The target was the ferrous iron-binding region of desulfoferrodoxin from Methanohalobium. Its site combined strands bearing acidic side chains with loops and short helices rich in aromatic residues.

Target sequence: MVHEGYKLKINRPKDLSNLTEDEKEHLPLIKAPDEVVEGNEFEVTVNVGHKPHPMKEEHYIEWIQLYFNGELVEEKTFTPNDEKAEAKFKVYAKEDIIAAYQFENCYIHGYNVCGECDGKVVATSLTALGYCNTHGLWEETRGIEVVSKDVGEGRVCTWTHRF

The starting design was a helical minibinder of 91 residues: RRFDFRRFYRRGLTIREFVEEFVREVFRYIGGDEDELAEFLEALAEMDDEQLMNIKQHIFRRARRRMPKSDERELLRLFQELEKQYYAANQ

Co-folded model of the target and the binder:
């Protein structure tokens, strides 16, 4: 059974450059590649938190969820007998994430809207939710880029607009 | 300089509304030309939701280089909500 984590109040650190000790124990840490090629699996490791969280009957991390590009990948559950709240996920970079839309009109007022030229890379996200039975739900989000397997194969946009 | 998130929090924005506000704020954030912004907003008016999501991607990839990690993280969270809205409406 998968928990409806987004229906809970999410705790977030006040200042990411200056975490309190409590925040260090609860803020998920997401280890993943900065970019992945579409059509491949890649590994994501999530620890709760940046500093080890207790794993005791009265105080432990009950579960970790990973979301990739806004979709739930998997939920991993823990017991107080687990040594640490660490989860490894195999994530598939679905080919449809790349905006490979071949619009009849790729440009509107000189702006490229089809993604063919600059859209061979999609900047998307990994989000981890970690639930502590005492201190609630904590969330971390980081960026990740999905790259087309065709990027280096000589596809060239004839025009790049001004951004 | 810091990205101003206030307009993104207080209402159920449509995809068009979100992307238009995002473009306006990026132009403010980078000190962009007002005439270029006006032309860009006219172009957005002709786009459908899929094209708006693509434009958001292009603009975000360039803007993220100029912002602190905390602003980037918050934008990514806002984009997740926008993407859920997009996929629900287009499935």
């Amino acid at each position: 059974m998968v928990h409806e984590g987004y229906k809970l109040k999410i705790n977030r650190p006040k200042d990411l450059s200056n975490l309190t000790e409590d925040e260090k124990e609860h803020l998920p840490l997401i280890k993943a590649p900065d970019e992945v090629v579409e059509g491949n699996e890649f590994e994501v490791t999530v620890n709760v938190g940046h500093k080890p969280h207790p794993m005791k009957e009265e105080h432990y991390i009950e579960w970790i969820q990973l979301y990739f590009n806004g979709e739930l990948v998997e939920e991993k559950t823990f017991t107080p007998n687990d040594e640490k709240a660490e989860a490894k996920f195999k994530v598939y970079a679905k080919e449809d994430i790349i905006a490979a839309y071949q619009f009849e009109n790729c440009y509107i007022h000189g702006y490229n809207v089809c993604g063919e030229c600059d859209g061979k890379v999609v900047a998307t996200s990994l989000t981890a939710l970690g639930y502590c039975n005492t201190h609630g739900l904590w969330e971390e989000t980081r960026g990740i880029e999905v790259v087309s397997k065709d990027v280096g194969e000589g596809r060239v946009c004839t025009w790049t607009h001004r951004f | 300089r810091r990205f101003d998130f206030r307009r993104f929090y207080r209402r159920g924005l449509t995809i068009r509304e979100f992307v238009e506000e995002f473009v306006r704020e990026v132009f403010r954030y980078i000190g962009g030309d007002e005439d270029e912004l006006a032309e860009f907003l006219e172009a957005l008016a002709e786009m459908d939701d899929e094209q708006l999501m693509n434009i958001k991607q292009h603009i975000f990839r360039r803007a993220r280089r100029r912002m602190p990690k905390s602003d980037e993280r918050e934008l990514l969270r806002l984009f997740q909500e926008l993407e859920k809205q997009y996929y629900a409406a287009n499935q």

Every structure and outcome here was predicted by a model, and none was measured in an experiment. Mutations were always in the binder, and each variant was built on the running best and compared with it.

## Variant 1

We begin with A to D at position 43 and E to K at position 50, together predicted to be beneficial. In helix 2, residue 43 went from resting against target H109 to grazing Y107 and I108. In helix 3, residue 50 exchanged packing against target Y101 for faint contact with A100 and Q102. These light contacts did not explain the gain. Both mutations were kept.

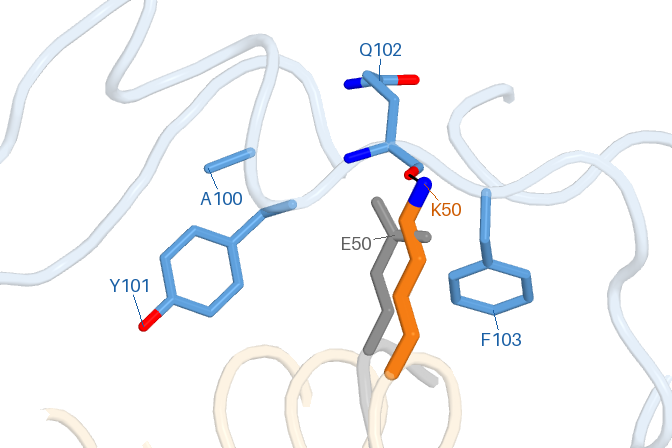
E to K at position 50 near target A100, Y101, Q102 and F103, with the old side chain gray, the new one orange and target residues blue. Here and below, any dashes link polar atoms that lie close in one sampled model; the text goes by what most predictions agree on, which may be fewer bonds.

## Variant 2

E to T at position 36 with R to L at position 64 was predicted to be severely damaging. Binder E36 had formed a salt bridge with target R162, and binder R64 another with target E145. With both charges removed, the model could not place the binder reliably.

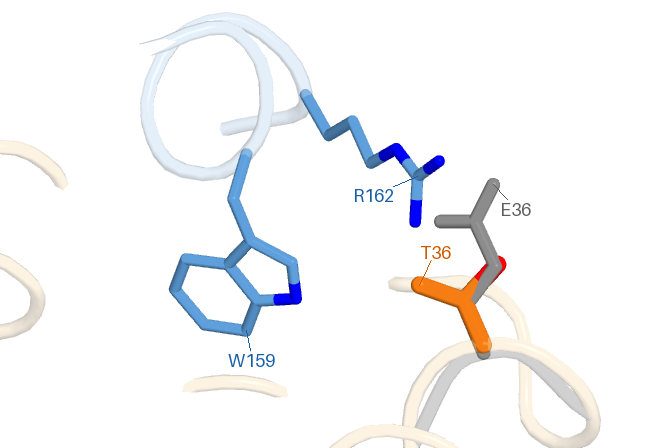
E to T at position 36, overlaid on the earlier pose, near target W159 and R162.

## Variant 3

Next came K to Q at position 56, Y to W at position 86 and Y to R at position 87, jointly predicted to stabilize the complex. Residue 56 lost a marginal contact. In helix 4, where the tyrosines had contributed little, the larger W86 reached target A100 and Y101, and R87 formed a salt bridge with target E71. Either could have helped, and all three mutations were carried forward.

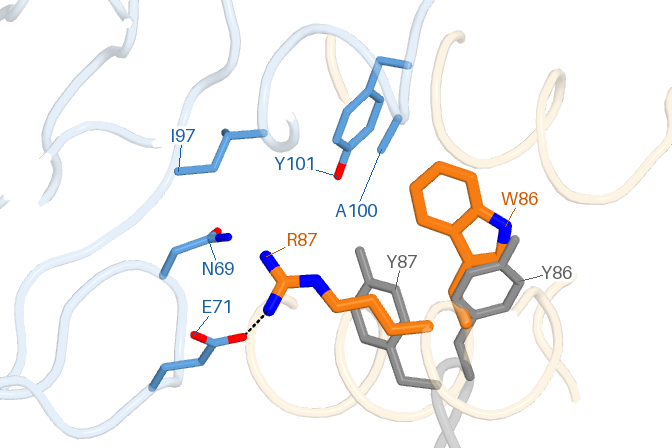
Y to W at position 86 and Y to R at position 87, near target E71, A100 and Y101.

## Variant 4

R to D at position 7 made the design far less likely to bind, by the model. Neither side chain at this loop position held a target contact. Binder W86 left target Y101 and binder Q80 changed partners, but the contacts offered no clear explanation.

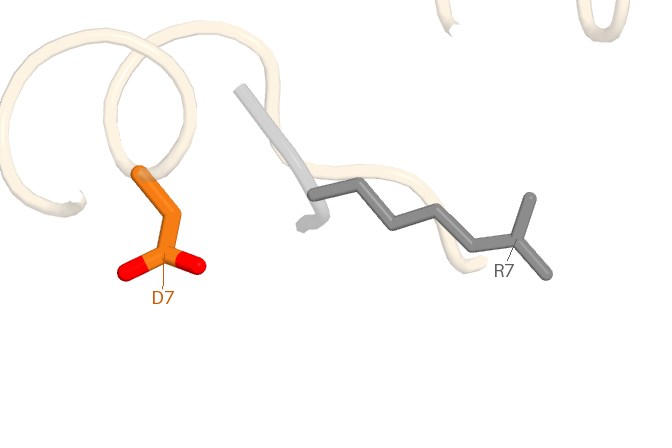
R to D at position 7, with the old binder overlaid on the new pose and no target residue nearby.

## Variant 5

E to A at position 72 was predicted to be strongly deleterious. This helix 4 residue made no lasting target contact before or after. Nearby, binder R73 and R77 lost contacts with target T141, so the effect may have been indirect.

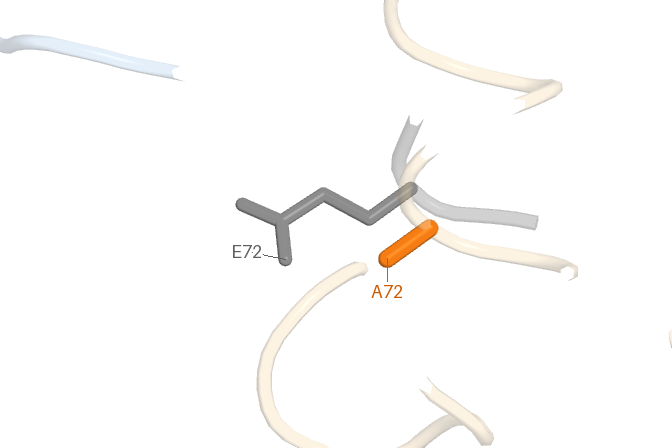
E to A at position 72, with no target residue close enough to show.

## Variant 6

Binding was predicted to diminish with M to I at position 47, Q to E at position 51 and S to T at position 70. Loop residue 47 stayed against target I108, and residue 70 packed more fully against target L16. Residue 51 left target F103 and I108 for Y107. A negative charge may have suited that hydrophobic patch poorly, though it was not tested alone.

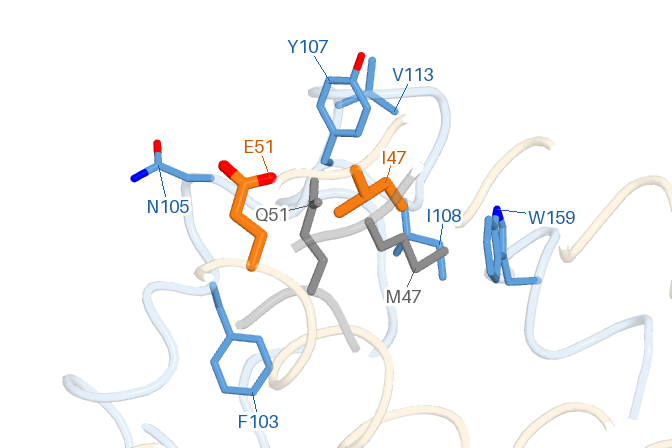
M to I at position 47 and Q to E at position 51, near target F103, Y107 and I108.

## Variant 7

Q to R at position 51 and Q to L at position 57 were predicted to destabilize the complex greatly, and no dependable arrangement emerged. Binder Q51 had lain against target F103 and I108. Binder Q57 had met target Y101 and V122 and hydrogen bonded to the A123 backbone, a bond that a leucine side chain cannot make. Either mutation could have been responsible.

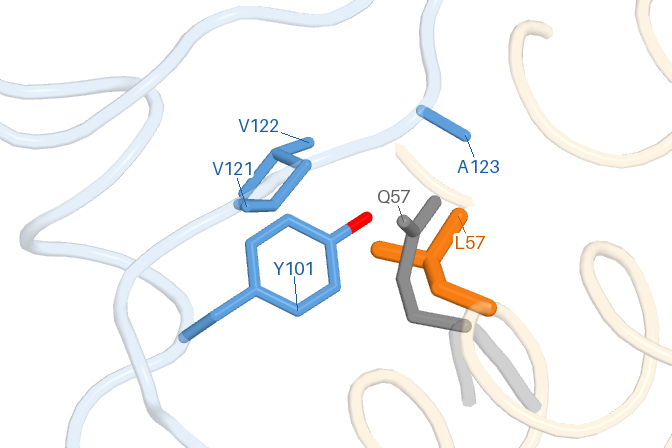
Q to L at position 57, overlaid on the earlier pose, near target Y101, V122 and A123.

## Variant 8

The pairing of E to A at position 46 with R to K at position 77 was predicted to be highly damaging. Residue 46 had no stable target partner in either form. In helix 4, K77 kept the salt bridge to target E139 but lost arginine's packing against T141, suggesting that charge alone might not suffice there.

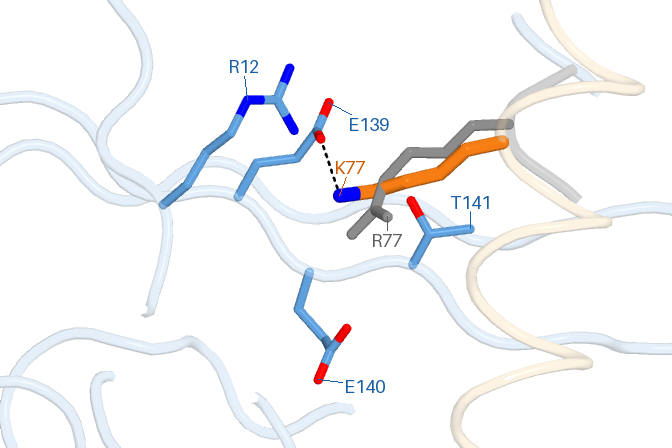
R to K at position 77, near target R12, E139, E140 and T141.

## Variant 9

On its own, R to A at position 64 was predicted to diminish binding sharply. The arginine, in helix 3, had packed against target E145 and formed a salt bridge with it. With alanine, the binder's placement became uncertain, which pointed to that charge pair as an anchor.

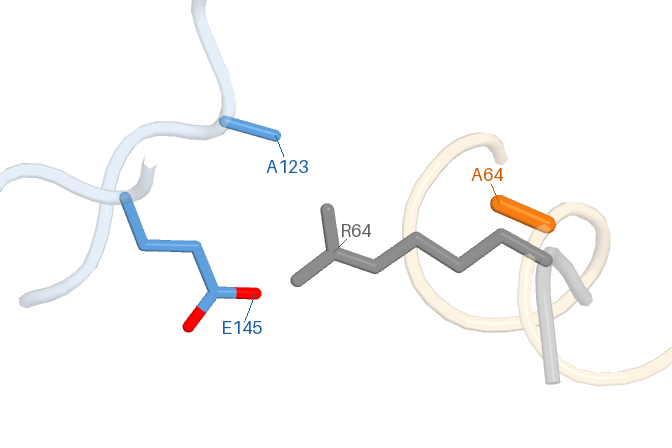
R to A at position 64, near target A123 and E145.

## Variant 10

With R to F at position 64, R to E at position 77 and Q to N at position 80, the model judged binding much less likely and found no convincing pose. The arginines had paired with target E145 and E139, while binder Q80 had hydrogen bonded to target S125 and T127. Losing R64 may have been enough, and an acid facing E139 probably added repulsion.

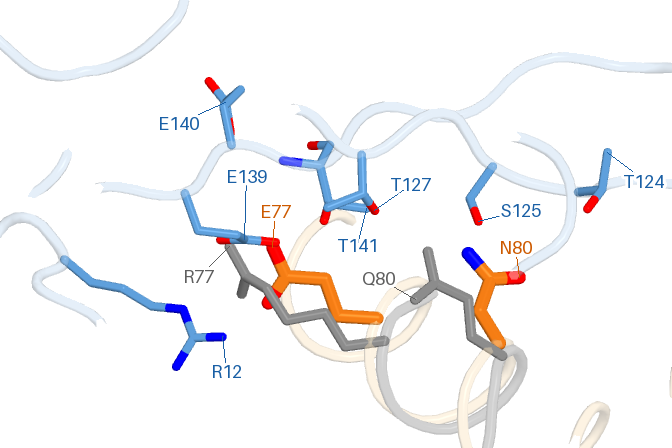
R to E at position 77 and Q to N at position 80, overlaid on the earlier pose, near target S125, T127 and E139.

## Variant 11

Q to M at position 51 was predicted to be advantageous. Glutamine had packed against target F103 and I108, whereas methionine met F103, C106 and Y107. A flexible, nonpolar side chain plausibly matched this hydrophobic loop better than an amide. This became the running best.

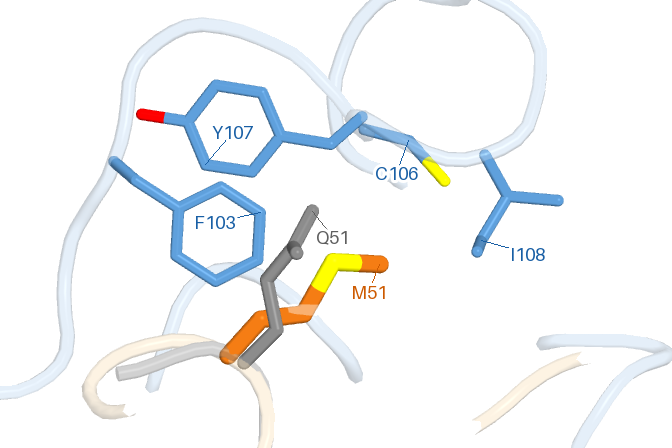
Q to M at position 51, near target F103, C106, Y107 and I108.

## Variant 12

F to M at position 40, R to T at position 62 and R to Y at position 64 were predicted to be very deleterious. M40 preserved packing against target W159, R162 and F163. However, residue 62 lost target E116 and T160, and Y64 only skimmed target G143 instead of pairing with E145. The missing salt bridges were the likeliest cause.

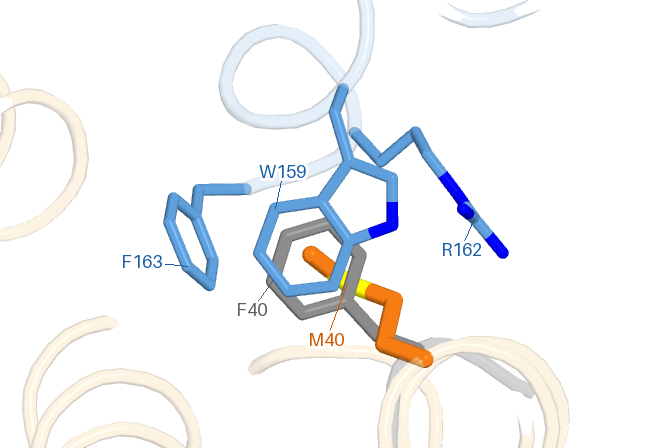
F to M at position 40, near target W159, R162 and F163.

## Variant 13

A large destabilization was predicted for N to Y at position 54. In helix 3, the asparagine had hydrogen bonded to the target backbone at Y101 and C117. Tyrosine packed against target Y101 and F103 but made neither bond, suggesting that this spot favored a compact polar group.

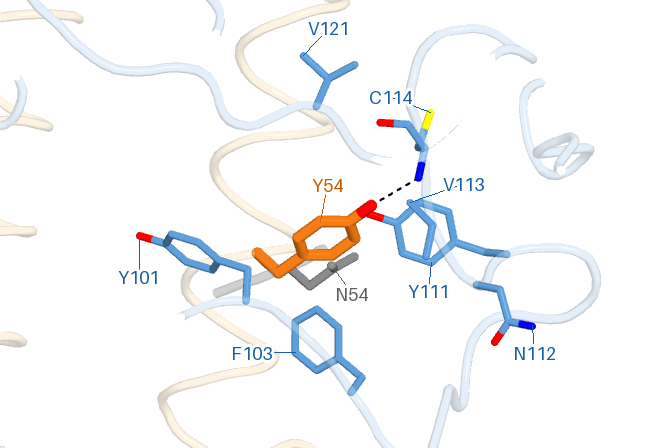
N to Y at position 54, near target Y101, F103 and V113.

## Variant 14

R to K at position 62 with L to I at position 76 was predicted to be damaging. K62 still touched target T160 and F163, but without arginine's salt bridge to E116 or hydrogen bond to T160. In helix 4, I76 kept target T141 and R142 but lost S125 and G143, perhaps because isoleucine branches closer to the backbone. The two effects could not be separated.

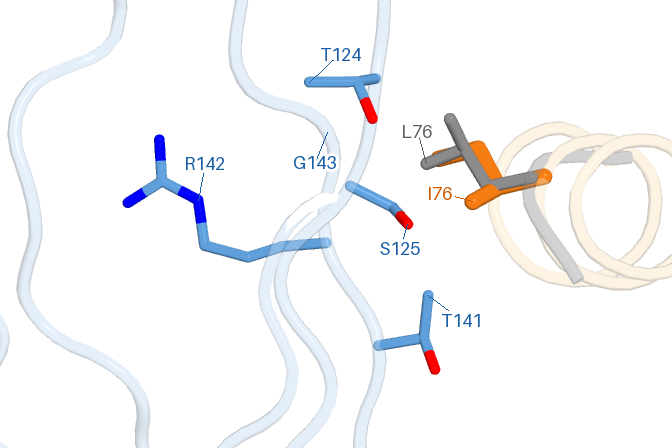
L to I at position 76, near target S125, T141, R142 and G143.

## Variant 15

R to V at position 62 left the design far less likely to bind, by the model. Valine retained contact with target F163 but lost E116 and T160, presumably being too short and nonpolar to engage them.

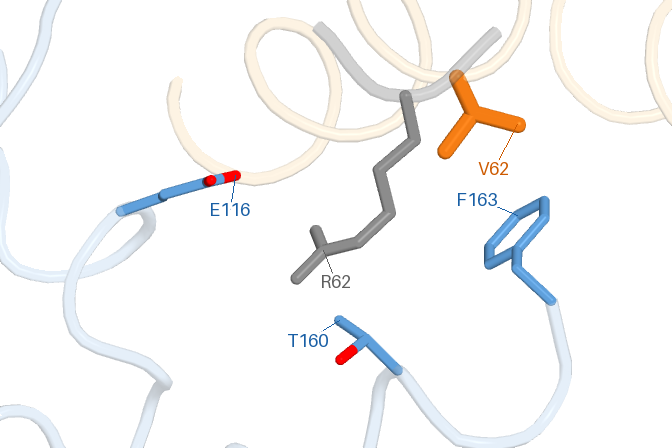
R to V at position 62, near target E116, T160 and F163.

## Variant 16

E to G at position 46 and R to K at position 62 were predicted to boost binding, and both were kept. Residue 46 gave up only a glancing contact with target Y107. This time K62 preserved the bonds to target E116 and T160 and added a hydrogen bond to the T160 backbone. Since lysine had behaved differently in variant 14, its value seemed to depend on context, and neither mutation could be credited alone.

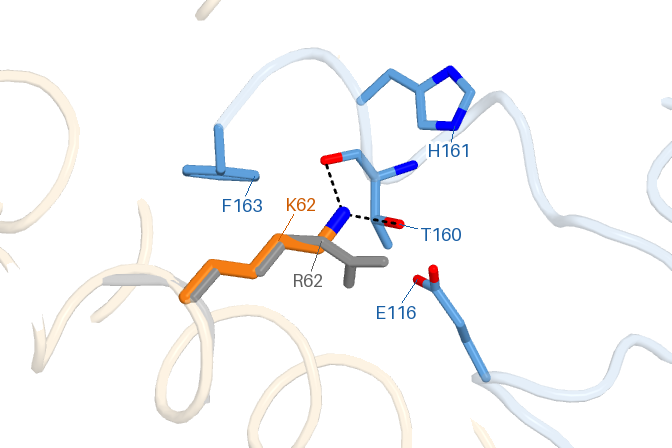
R to K at position 62, near target E116, T160, H161 and F163.

## What the predictions favored

Variant 16 was the overall best, predicted to be far more likely to bind than the start. It carried D43, G46, K50, M51, Q56, K62, W86 and R87.

Final sequence: RRFDFRRFYRRGLTIREFVEEFVREVFRYIGGDEDELAEFLEDLAGMDDKMLMNIQQHIFRKARRRMPKSDERELLRLFQELEKQWRAANQ

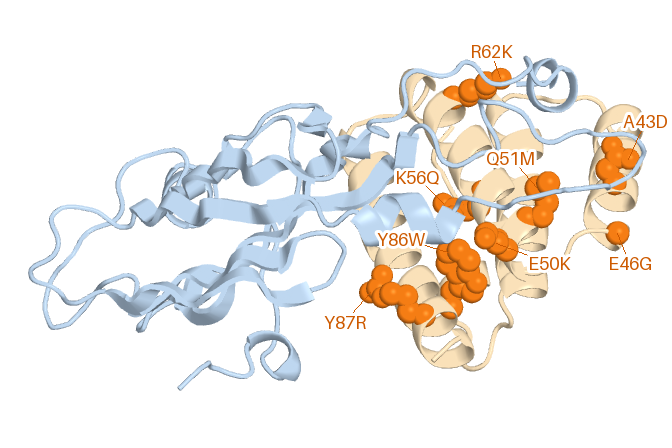
The final complex, with the target pale blue, the binder pale orange and side chains that differ from the start as orange spheres.

Binder helix 3 carried much of the modelled interface. The predictions favored methionine at 51 against target F103, a small amide at 54 bonding to the target backbone, and possibly glutamine at 57 for the same purpose. They also favored a long, positive side chain at 62 that reached target E116, and arginine at 64 facing target E145.

On one flank, binder V26, F27, I30, F40 and I59 supplied hydrophobic packing around target F163. On the other, the better designs held L76 against the target strands, R77 by target E139 and W86 against target Y101, though those positions were only changed in combination.

The predictions argued against removing the positive charges at 62 and 64, placing a bulky ring at 54 and, more tentatively, charging position 51. They also favored keeping binder R7 and E72, whose replacement was costly even though neither steadily touched the target.